Tuning a nanobody against a RelE/ParE family toxin

The target is a RelE/ParE family toxin from a type II toxin-antitoxin system in Flavobacteriales.

Target sequence: MEYFIEISEEAKANIEEALNYYSVISTSLKDRFEAELSKSIDLLSKNPLQHQIRYRKIRIAFTSVFPYGIHYIVENEYVYIFNILHTKRFFK

Starting nanobody: QVQLVESGGGSVQAGGSLRLSCAASGNTILIRLMGWFRQGPGKEREGVASISTTPGTTYYTDSVKGRFTISQDNAKNTIYLQMNSLKPEDTAMYFCAGASLSIRTGIDPSKYDYWGRGTQVTVSS

This is the structural model for those sequences.
């Protein structure tokens, strides 16, 4: 079963902030971050329940190369991504 | 930001074929759904077809089923609309659109955040 992905307005802002941060360092680093994050989100559409519930219904999927966590819940056929945060900013 | 650029429009006789392309650039990770919309002379904008970035689910409005095919490239930042068996009523400005919400039936324009400039398709008798 594959899930539909919804990205919240706050998570969009998180993504834009991160992309801007890496783009200042280099275009290739921004492109790599974007590709790795996109791959992580695609994996959530296929197996979102593999990650342990951390608090209430919230789960966190960590990106492998970059220090980010994808904060999401699963409802029915949807994965709702609420935040994408640097690992030092979890649960602020 | 996200930018969407359509191409492939033009004029063709009824029964002919055209293939539209839409290339997304910028922060394309924000796009979880892409769609084609069209607006004919004196008509409201209507959804034609949609495709989710993942899992790649397609939807078509009834008037184009079996004639039009939406698809995406491996990088999922370009979508195509293969239009076969074209009819004069398919004449319209065709717009590419993108959204951060992935849904099964993506023909509601209010669900889309990003829009292209459009490409004209004209089908003559």

The site spans a strand around the target's F4 to I7 and helical surfaces running from K12 to L19 and from K30 to S45. Numbering is sequential along each chain, not an antibody scheme. All structures and binding effects here are computed, not measured, and may be mistaken. Each candidate swaps nanobody residues in the baseline, the best design so far.

Is S102→T + I103→V deleterious to binding? In CDR3, S102 lies against the target's F4 and I5, pairing backbones with I5, while I103 grazes F4 and Y78.

Result: No, it is predicted to be advantageous and becomes the baseline. T102 keeps the pairing and adds a hydrogen bond to I5's backbone, despite less packing. Threonine's liking for strands may help, though either swap could be responsible.

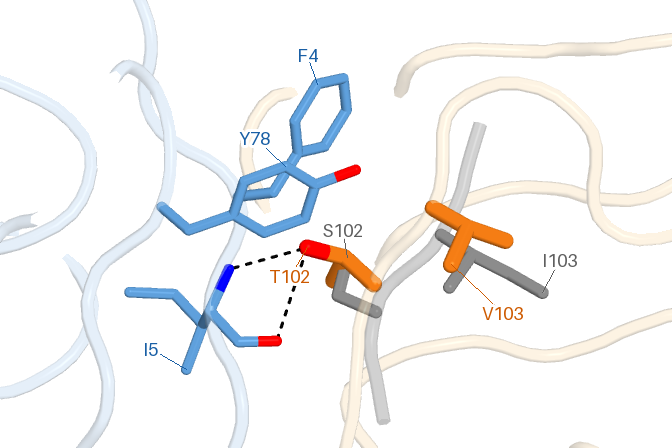
S102→T + I103→V near the target's F4, I5 and Y78, with old side chains gray, new ones orange and target residues blue. Only one of the repeated predictions is pictured each time, with dashes for its possible hydrogen bonds; some don't hold up in repeat predictions, and the text doesn't count them.

What does I29→Q do to binding? This CDR1 isoleucine rests on the target's E34, L37 and S38.

Result: Predicted binding is greatly impaired. The pose shifts, Q29 hydrogen-bonds to the backbone of the target's D31, and the nanobody's L30 leaves the target's K12, I15 and E16. The patch around L37 probably needs a nonpolar partner.

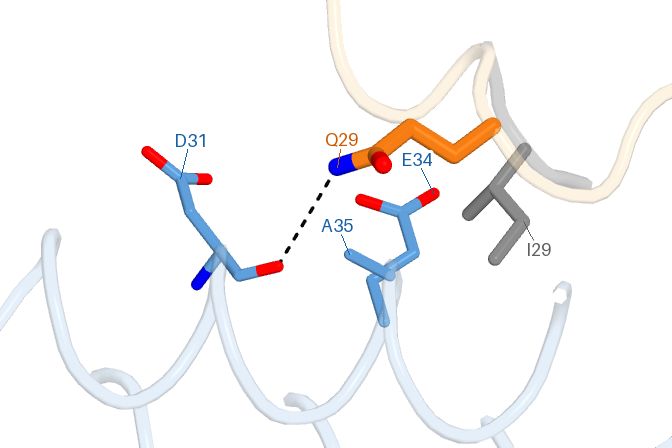
I29→Q near the target's D31, E34 and A35, with the old binder laid onto the new pose.

Is the Y114→D variant the better binder? Y114, in CDR3, only brushes the target's K12.

Result: No, it is predicted to be worse. D114 finds no steady partner, and the small contact changes do not explain the drop.

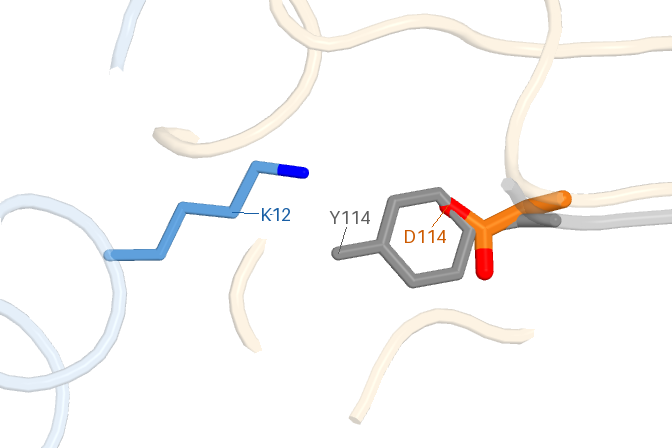
Y114→D beside the target's K12.

With R32→P, does the nanobody hold on any differently? R32, in CDR1, touches the target's I7 and forms a salt bridge with D42.

Result: Yes, it is predicted to lose much of its hold, and no reliable pose emerges. Proline cannot make the salt bridge and may also distort the loop.

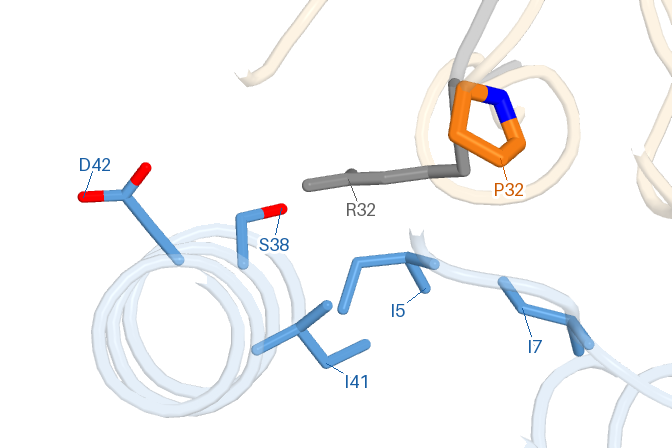
R32→P with the target's I7, S38, I41 and D42.

Is N27→W + R104→I likely to be harmful? N27 in CDR1 meets the target's L19, while R104 in CDR3 lies on F4 and pairs with E77.

Result: Yes, the prediction is far worse, with no dependable placement. Tryptophan's bulk or the lost charge pair could be to blame.

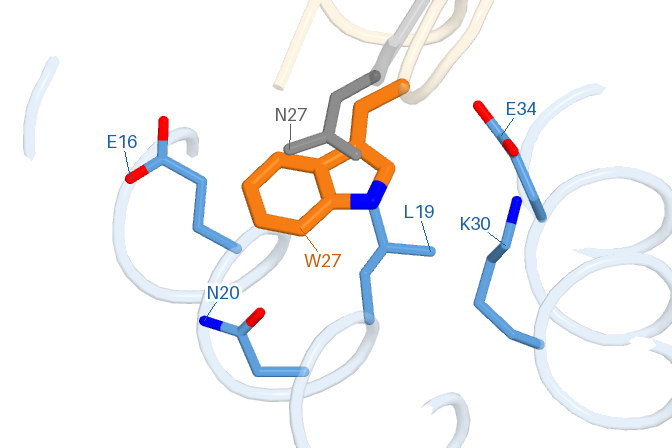
N27→W near the target's E16, L19 and K30.

Imagine the baseline with only R32→D, reversing the charge that faces the target's D42. How would affinity compare?

Result: Predicted affinity is much lower, and the pose is uncertain. A salt bridge probably gives way to repulsion between two acids.

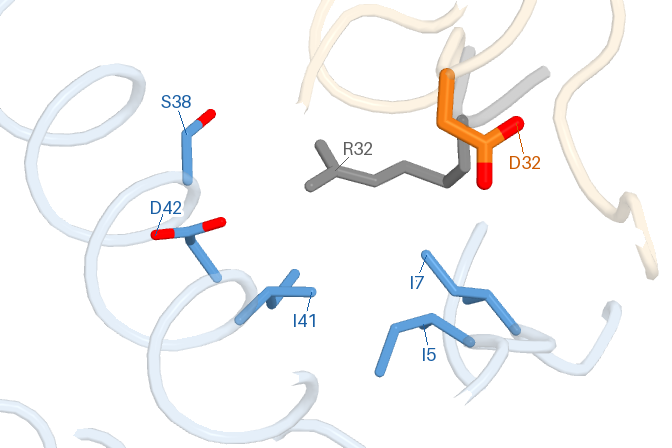
R32→D with the target's S38, I41 and D42.

Is R32→V + S100→R deleterious? R32 bridges to the target's D42, and S100 in CDR3 pairs backbones with I7 and touches K12.

Result: Yes, severely so in the prediction, which settles on no convincing complex. Losing R32 may be enough, so the effect of R100 is unknown.

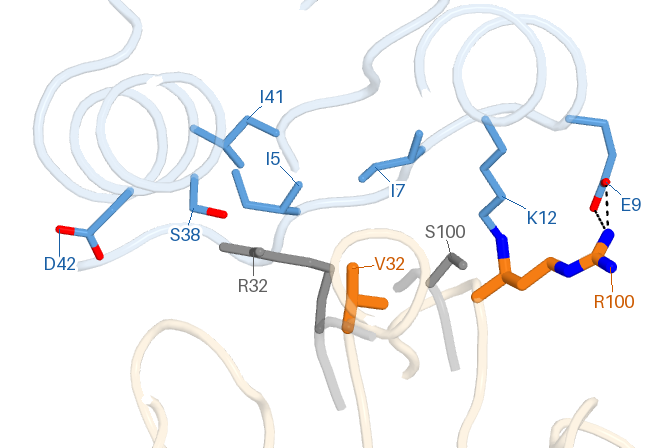
R32→V + S100→R near the target's I7, K12 and D42.

How does binding respond to L101→N? This CDR3 leucine leans on the target's E6.

Result: Predicted binding improves, making this the baseline. N101 still touches E6 and hydrogen-bonds to I7's backbone, while the nanobody's S100 gives up its bond there and R32 moves from the target's I7 to I41. A polar side chain plausibly suits this strand edge and its glutamate better.

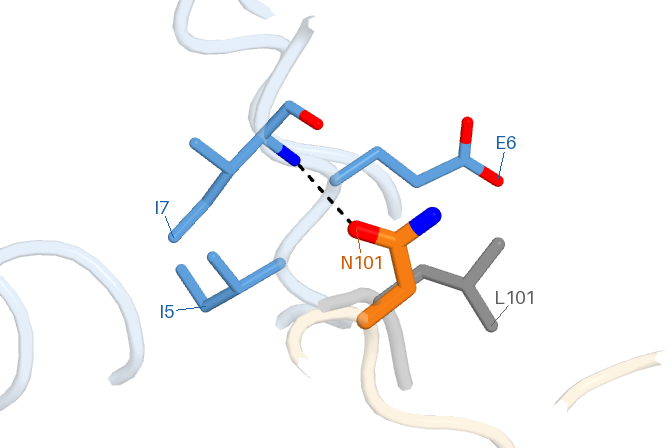
L101→N along the target's I5, E6 and I7.

Does T28→H + T54→V make a better binder? T28 in CDR1 bonds through its backbone to the target's E34, and T54 in CDR2 hydrogen-bonds to D42.

Result: No, it is predicted to be comparable, so the baseline stays. H28 keeps the backbone bond, and V54 touches D42 without bonding to it. That lost hydrogen bond seems dispensable, unless histidine compensates.

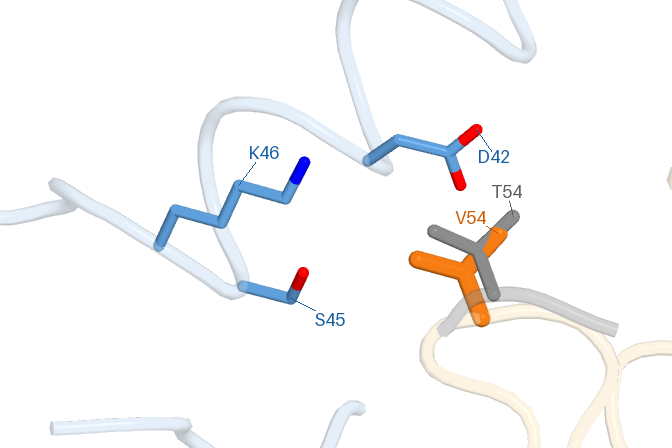
T54→V near the target's D42, S45 and K46.

Does R32→A change the nanobody's grip? R32 now sits on the target's I41 while still bridging to D42.

Result: Yes, the predicted grip is far weaker, with no trustworthy pose. Alanine adds neither bulk nor charge, so the loss of arginine itself is the likely cause.

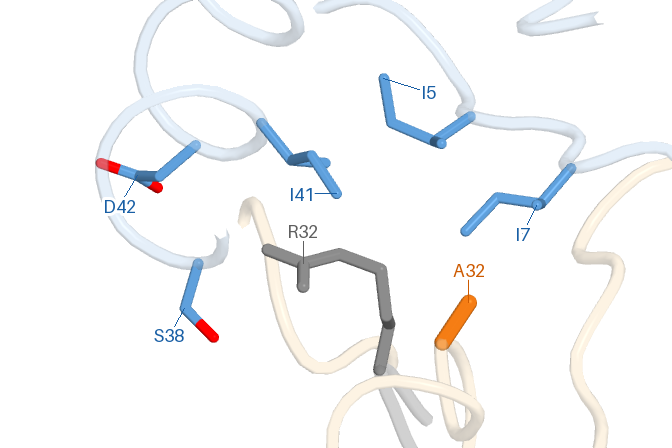
R32→A with the target's S38, I41 and D42.

Is I29→V + S52→I likely to hurt? I29 covers the target's E34, L37 and S38, whereas S52 in CDR2 has no steady contact.

Result: No, it is predicted to help, and both swaps are carried forward. V29 keeps the same contacts and I52 reaches the target's F4. The nanobody's R32 and T57 gain hydrogen bonds to the target's S38 backbone and E2, respectively. Covering the aromatic ring is a plausible benefit, though neither swap is tested alone.

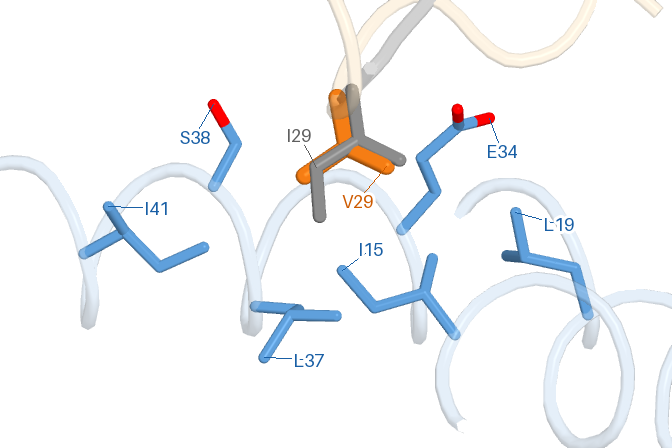
I29→V against the target's E34, L37 and S38.

Suppose the only changes are N27→R + D113→Y. N27 touches the target's L19, and D113 in CDR3 forms a salt bridge with K12. Where would affinity land?

Result: Far below the baseline, by prediction, and without a credible pose. The lost salt bridge or the long, charged R27 could explain it.

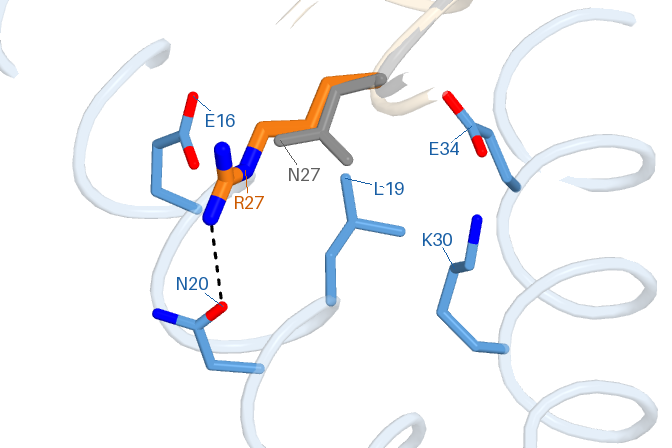
N27→R near the target's E16, L19 and K30.

Is N27→V + N101→R deleterious? N27 contacts the target's L19, while N101 touches E6 and bonds to I7's backbone.

Result: No, it is predicted to be neutral and is not kept. V27 still meets L19. R101 trades the I7 bond for a salt bridge with E6, and the nanobody's S100 pairs with I7 again, so the changes may roughly cancel.

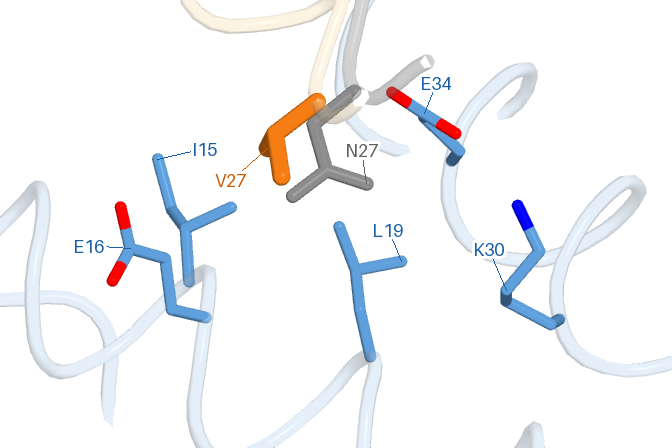
N27→V near the target's I15, E16 and L19.

What happens to binding with I52→L + T102→S? I52 rests on the target's F4, and T102 hydrogen-bonds to I5.

Result: Predicted binding is impaired. Both replacements keep those contacts, which leaves the decline unexplained. Branching close to the backbone, lost at both positions, may help hold the local shape.

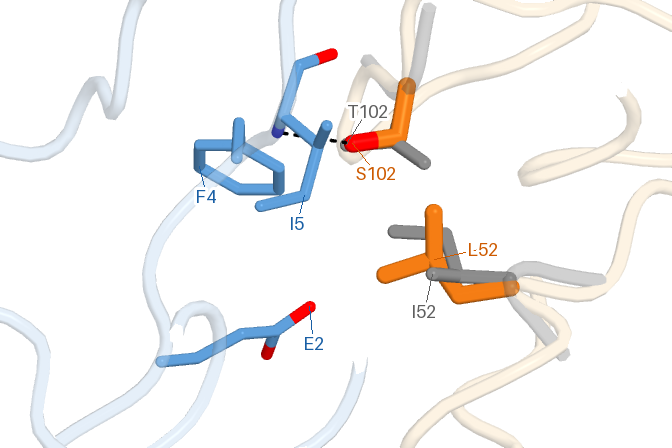
I52→L + T102→S beside the target's E2, F4 and I5.

Is S100→W + D113→Y the stronger binder? S100 now just skims the target's I5, I7 and K12, while D113 pairs with K12.

Result: No, it is predicted to be far worse. In a different pose, W100 lies across the target's I15, E34, L37, S38 and I41, and Y113 touches I15. Tryptophan's size or the missing salt bridge may disfavor the original arrangement.

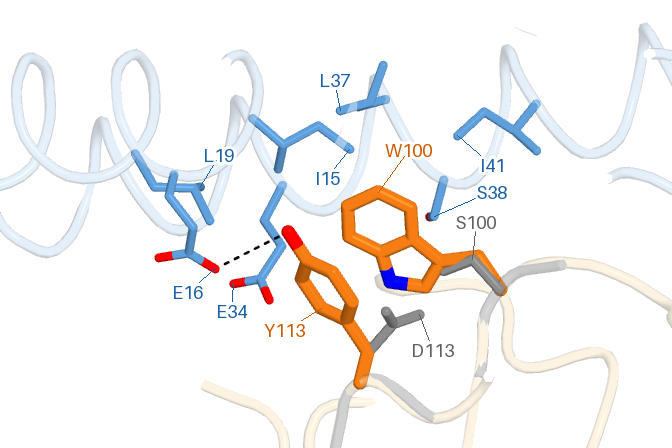
S100→W + D113→Y near the target's I15, L37 and I41, with the old binder laid onto the new pose.

Would V29→I + V103→G alter the hold? V29 sits on the target's E34, L37 and S38, and V103 grazes F4.

Result: Yes, the predicted hold weakens. I29 also reaches the target's I41, but the nanobody's R32 and T57 lose their bonds to the target's S38 backbone and E2. Those bonds arrived with V29, hinting that the smaller residue seats better, although glycine could also loosen CDR3.

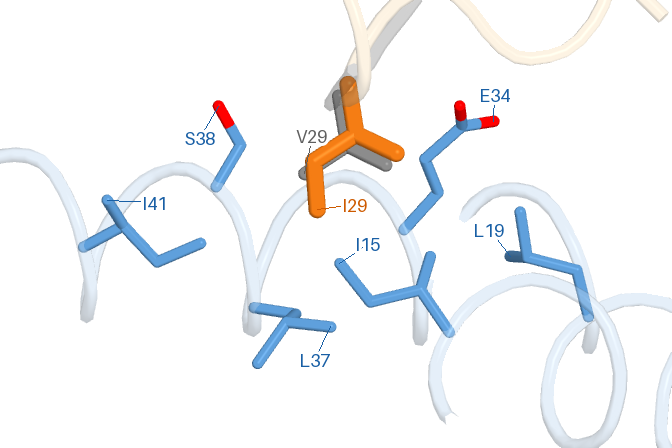
V29→I against the target's L37, S38 and I41.

The best design carries I29→V + S52→I + L101→N + S102→T + I103→V. It is predicted to bind far better than the start, with a confidently modelled interface.

Final sequence: QVQLVESGGGSVQAGGSLRLSCAASGNTVLIRLMGWFRQGPGKEREGVASIITTPGTTYYTDSVKGRFTISQDNAKNTIYLQMNSLKPEDTAMYFCAGASNTVRTGIDPSKYDYWGRGTQVTVSS

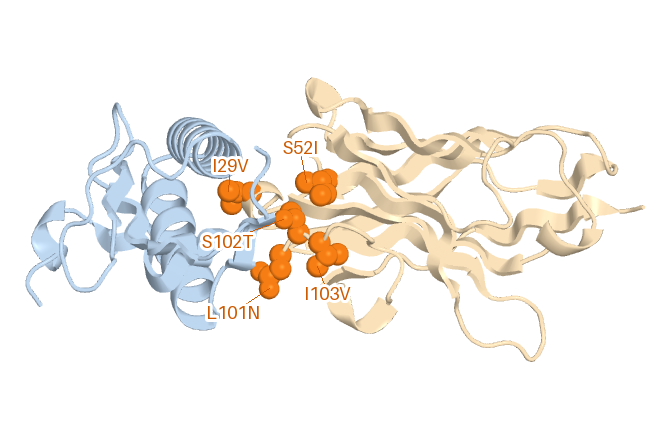
The whole final complex, with the target pale blue, the nanobody pale orange and side chains that differ from the start as orange spheres.

So what does this target want? The predictions most clearly favor arginine at nanobody position 32, facing the target's D42. On the helices, they favor a compact nonpolar residue at 29 against the target's L37, with the nanobody's L30 covering the target's I15. Along the strand, they favor asparagine or perhaps arginine at 101 by the target's E6, threonine at 102 pairing with I5, and isoleucine at 52 on F4, though the last two are only tested alongside other swaps.

Nanobody positions 28 and 54 appear tolerant. The predictions argue against replacing R32, or putting glutamine at 29 or aspartate at 114. With less certainty, since the swaps come in pairs, they also discourage large residues at 27 and 100, glycine at 103, and giving up R104 or the salt bridge from D113 to the target's K12.